# Nanobody design against TcyN

The target was the bacterial L-cystine import ATP-binding protein TcyN.

Target sequence: MLELKNIHKSFGEREILSGVNLKLEKGNVYTLMGANGSGKTTLFNIITNFLKADKGAVFFKKKRIDNLSPVTINSLGITRTFQNLRLIEGLTVKENILLAFKGNKGEKIWNALLPGIFLKDDKNSFEQKANEIIRKVFLDDVAESNAGEISYGQQKLLTLGCCLANDADLLLLDEPVAGINPIYWGKIITIINEVKAVGKTILLIEHHADFIKTISDALLFLNDGTLNIFDDYNQLRNNPQAQEAYL

Starting nanobody, numbered sequentially along the chain: EVQLVESGGGLVQPGGSLRLSCAASGRTISDLNMAWFRQAPGQEREFVAGILRVRGTTLYADSVRGRFTNSRDNSKNTLYLQMNSLRAEDTAVYYCAAIEVIYVLYYDSPNFYDYWGQGTLVTVSS

All structures and effects on binding described here are computed predictions, untested by experiment.

## The CDR loops near target W110 and R86

The first candidate combined R53P+L105F+Y107M. In the starting nanobody, the initial reference, R53 of CDR2 lay against target W110. In CDR3, L105 touched target C162 and hydrogen-bonded through its backbone to target R86, while Y107 rested on target I88. The candidate scored far below the reference and could not be placed reliably on the target. Proline may have strained CDR2, but the three effects could not be separated.

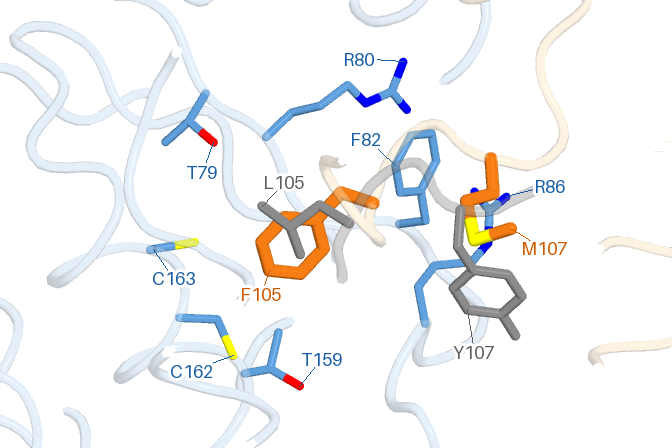
L105F and Y107M near target F82, R86 and C162, with old side chains in gray, new ones in orange and target residues in blue. The close-ups each come from a single predicted structure, whose polar contacts are dashed; the text follows the consensus of the predictions, so the two can differ.

R53W+E100D+F112L again replaced the arginine beside target W110. It also altered binder E100, whose backbone bonded to W110, and F112, which touched target V71. This combination fell far below the reference. Its binding position was uncertain, leaving no contacts to explain the drop.

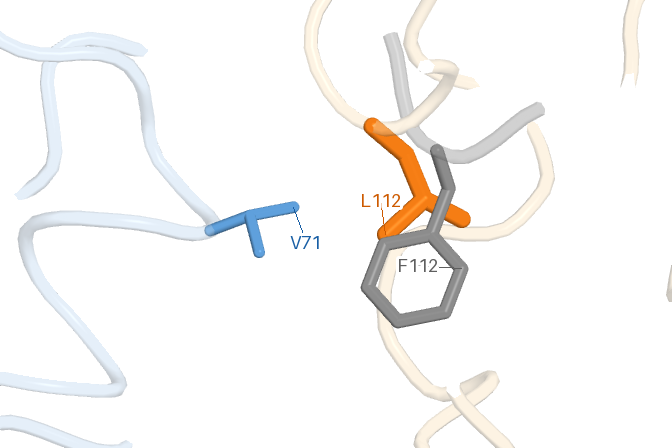
F112L beside target V71.

In R53M+T57L+L105D, binder T57, lying across target G90 and L91, changed along with the residues touching target W110 and C162. The result was a score below the reference. Binder L57 kept the threonine's partners and R55 gained a hydrogen bond to the target G90 backbone, but M53 found no lasting contact. Binder D105 retained the backbone bond to target R86 while losing C162, suggesting that a short, charged side chain suited this largely nonpolar spot poorly.

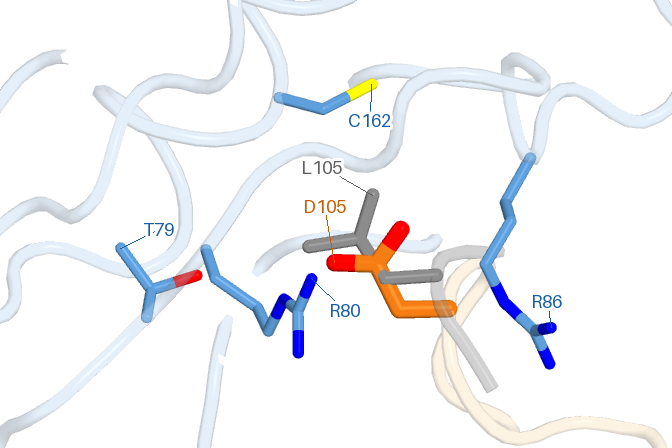
L105D among target T79, R80, R86 and C162.

## The target loop from R86 to L91

The next candidate was T57V+I102L+Y107R. Binder T57 had covered target G90 and L91, I102 had grazed target L99 and W110, and Y107 had leaned on target I88. It scored above the reference and replaced it, so all three substitutions were carried forward.

Binder V57 kept the same neighbors, L102 brushed target I88 and L99, and Y103 lost contact with target F101. The clearest change was at binder R107, which lay along target R86 and I88 and hydrogen-bonded to the backbone of R86 and L87. Arginine can reach backbone carbonyls while its long stem covers nonpolar surface. That plausibly outweighed repulsion from target R86, although this substitution was not tested alone.

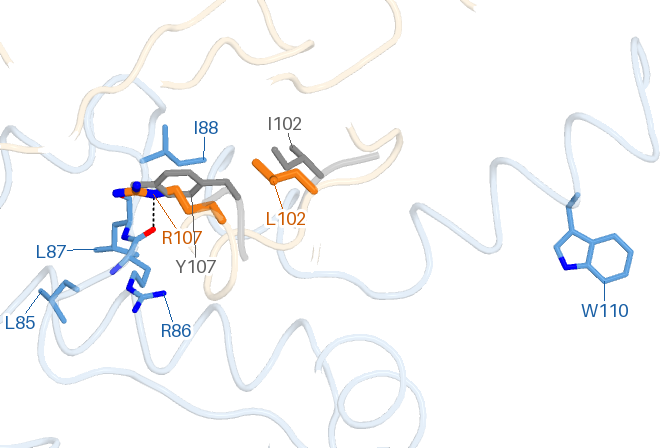
Y107R and I102L with target R86, L87, I88 and W110.

I99R+R107Y+S109M changed binder I99, which had no persistent partner, R107, with its bonds to the target backbone, and S109, which touched target F50. The score dropped far below the reference. Binder R99 made no lasting contact either, and M109 reached target P70 as well as F50. The restored Y107 still lay against target R86 and I88 but lacked the backbone bonds, consistent with those bonds mattering, though the other substitutions may have contributed.

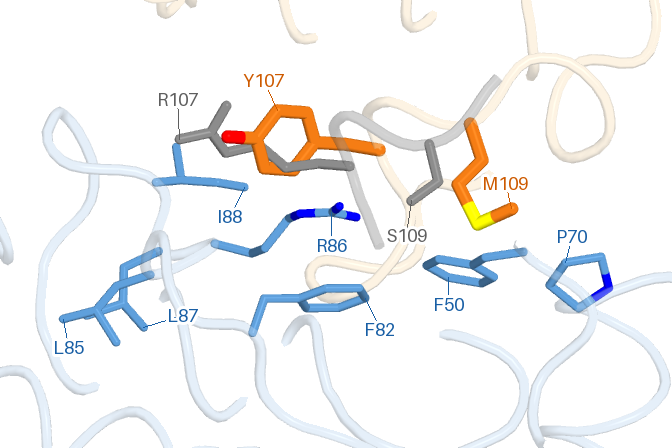
R107Y and S109M near target F50, P70, R86, L87 and I88.

## The helices around target L99 and C162

L105K alone replaced the binder leucine that sat against target C162 and C163. It landed far below the reference, and no dependable complex emerged. Burying a charge is costly, and target R80 and R86 nearby would probably repel a lysine. Together with the earlier aspartate, this suggested that the site disfavored either charge.

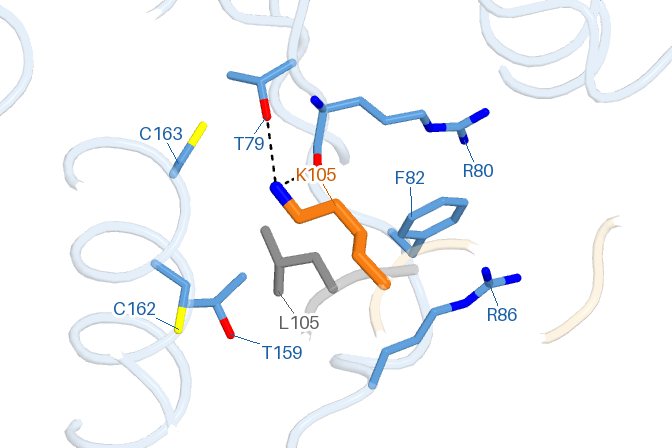
L105K among target R80, F82, R86, C162 and C163.

L52Y+R55A+V104N altered three contacts. Binder L52 touched target I88 and L91, and R55 formed a salt bridge with target E95. Binder V104 nestled among target I88, L99, A100 and C162, with a backbone-to-backbone hydrogen bond to L99. Against the reference, this candidate scored far below. The prediction settled on no clear arrangement. Removing the salt bridge or putting a polar amide in the valine's hydrophobic niche could each have been costly.

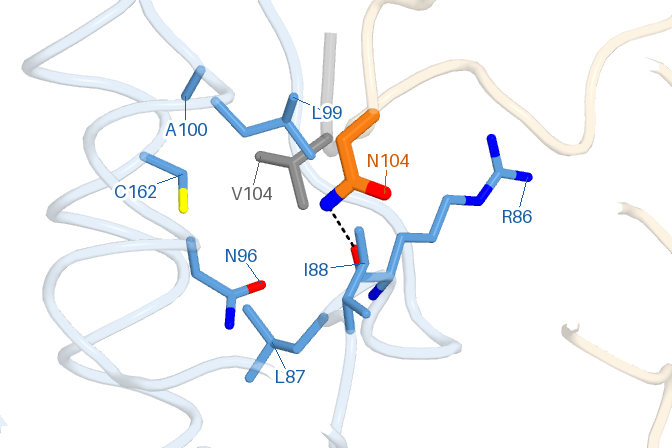
V104N surrounded by target I88, L99, A100 and C162.

## Target I88 and the patches around F82 and P70

The single substitution L52F replaced the CDR2 leucine touching target I88 and L91. This candidate scored above the reference and took its place. The new ring contacted only target I88, but binder L59 now touched target E89, and framework residue R65 formed a salt bridge with that glutamate. The larger side chain may have helped indirectly, by adjusting how this face of the nanobody sat.

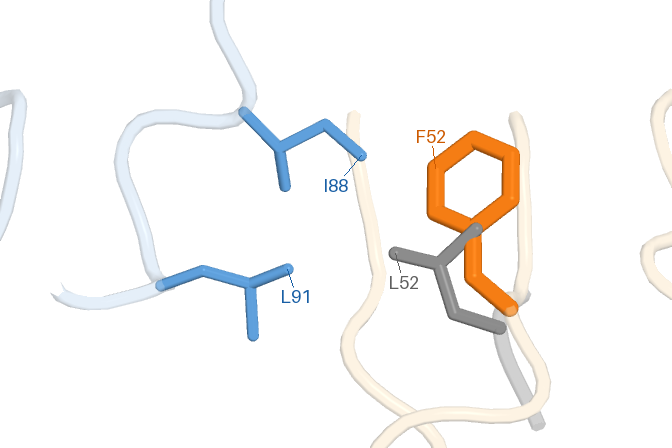
L52F next to target I88 and L91.

R53A+L105F+N111F followed. At this point, binder R53 lay against target W110 and L114, L105 against target C162, and N111 against target P70. With a score above the reference, the candidate became the new one, and all three substitutions stayed.

Binder A53 had no persistent partner, so the arginine's contacts appeared dispensable. Binder F105 spread across target F82, T159 and C162 and bonded through its backbone to R86, while F111 covered target F50, P70 and V71. Binder L102 settled against target L99, and Y106 traded its contact and backbone bond with target R80 for equivalents with P70. Binder L59 lost target E89. Broader nonpolar coverage by the two rings was a likely benefit, but neither was isolated. L105F had also appeared in the first candidate, a reminder that a combination's score does not judge each member.

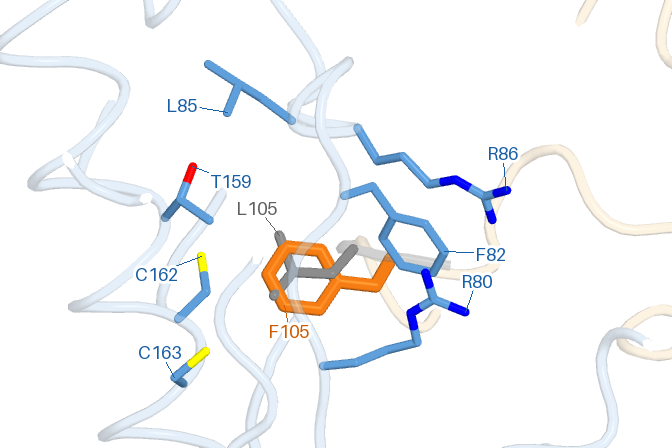
L105F among target F82, R86, T159 and C162.

## The CDR3 surface from target N166 to F50

Y103L replaced a binder tyrosine that hydrogen-bonded to target T79 and rested against target A100 and N166. It came in below the reference. Leucine only skimmed target N74 and residues L99 through G103. Although binder V104 gained target L87, Y106 lost its bond to the target P70 backbone, and R107 its bond to the R86 backbone. The tyrosine's reach and hydroxyl therefore seemed to steady neighboring parts of CDR3 too.

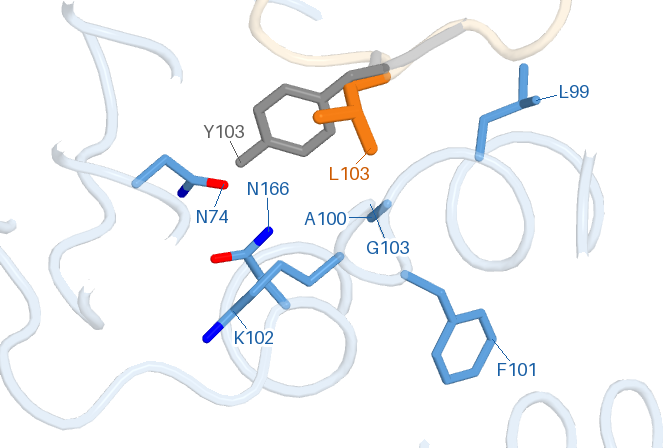
Y103L near target N74, L99, A100 and N166.

V57T+Y106F+S109T made three conservative substitutions. Binder V57 touched target G90 and L91, Y106 covered target F50, P70 and V71 and bonded to the P70 backbone, and S109 hydrogen-bonded to target R86. The candidate scored far below the reference, with no trustworthy placement. Losing the tyrosine hydroxyl or crowding position 109 were possible causes.

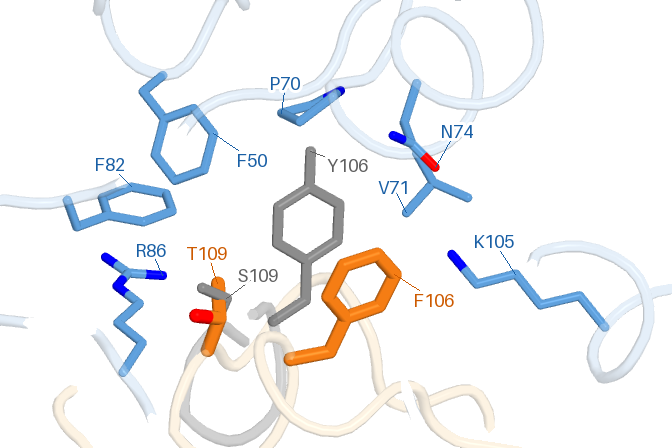
Y106F and S109T, laid onto the reference's pose, near target F50, P70, V71 and R86.

Y106R+D108G+F112Y replaced the same tyrosine beside target P70, along with binder D108, salt-bridged to target R86, and F112, which only grazed target V71. This too finished far below the reference, and its position remained unresolved. It removed both an aromatic ring and a complementary charge, and glycine may have loosened the loop.

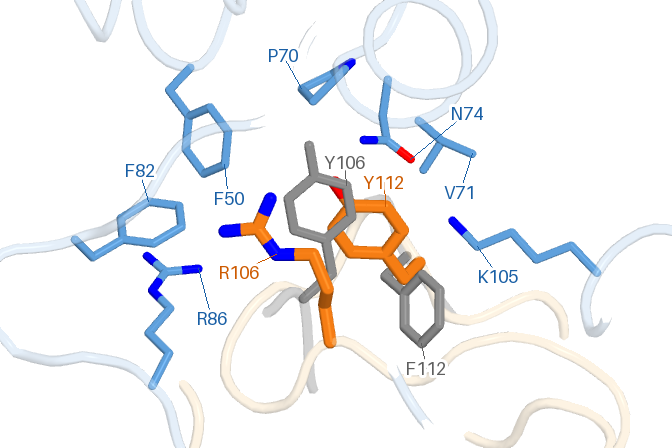
Y106R and F112Y, laid onto the reference's pose, near target F50, P70, V71 and N74.

## Target E95 and the surface around C162

In the reference for R55G+L59I+S109I, binder R55 bonded to the target G90 backbone and formed a salt bridge with E95. Binder L59 had no regular partner, and S109 bonded to target R86. A score far below the reference resulted, without a credible complex. Neither glycine nor isoleucine could supply the lost side-chain bonds, which may explain the decline.

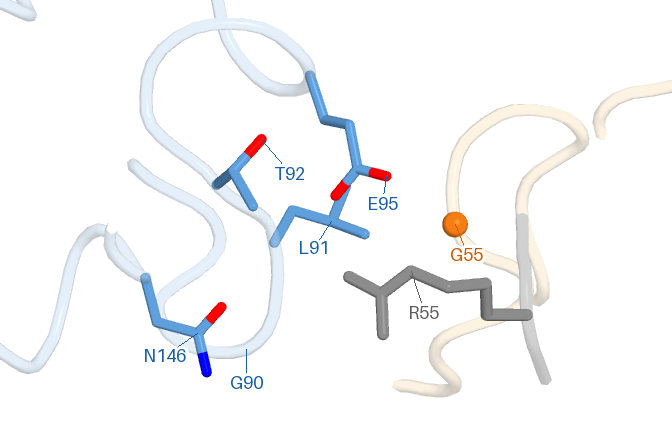
R55G beside target G90, L91 and E95.

L102F+F105I+F111Y changed binder L102, against target L99; F105, against target F82, T159 and C162; and F111, against target F50, P70 and V71. The candidate scored far below the reference and could not be positioned with confidence. Extra bulk at 102, a smaller branched residue at 105 or a hydroxyl at 111 could each have disturbed the fit.

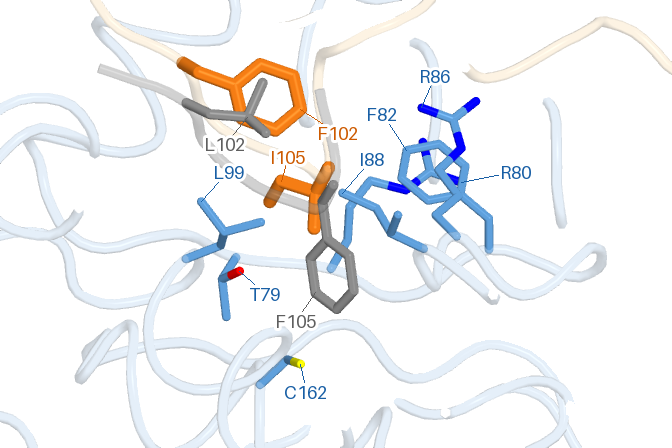
F105I and L102F near target F82, R86, L99 and C162.

## What TcyN favors in a binder

The best design carried L52F+R53A+T57V+I102L+L105F+Y107R+N111F. It scored far above the starting nanobody, with a confidently predicted interface.

Final sequence: EVQLVESGGGLVQPGGSLRLSCAASGRTISDLNMAWFRQAPGQEREFVAGIFAVRGVTLYADSVRGRFTNSRDNSKNTLYLQMNSLRAEDTAVYYCAAIEVLYVFYRDSPFFYDYWGQGTLVTVSS

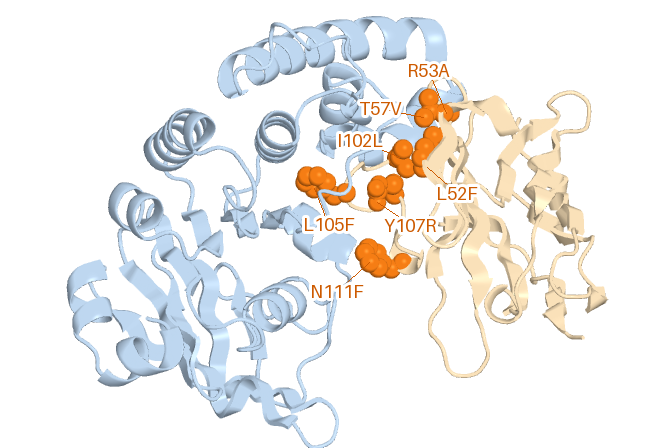
The whole final complex, with the target in pale blue, the binder in pale orange and side chains that differ from the start as orange spheres.

The predictions favored a CDR3 with a nonpolar center: binder L102 and V104 against target L99, F105 against target F82, T159 and C162, and Y106 and F111 over target F50, P70 and V71. Polar contacts surrounded it, with binder Y103 reaching target T79, R107 bonding to the backbone of target R86 and L87, and D108 and S109 engaging R86. In CDR2, they favored phenylalanine at 52 against target I88 and retained arginine at 55 opposite target E95, while 53 needed no large side chain.

Single substitutions gave the firmest guidance: prefer phenylalanine to leucine at binder position 52, keep tyrosine over leucine at 103, and avoid lysine at 105. More tentatively, since the evidence came from combinations, the predictions argued against aspartate at 105, a polar residue at 104, and removing the hydrogen-bonding or charged groups at 55 and 106 through 109.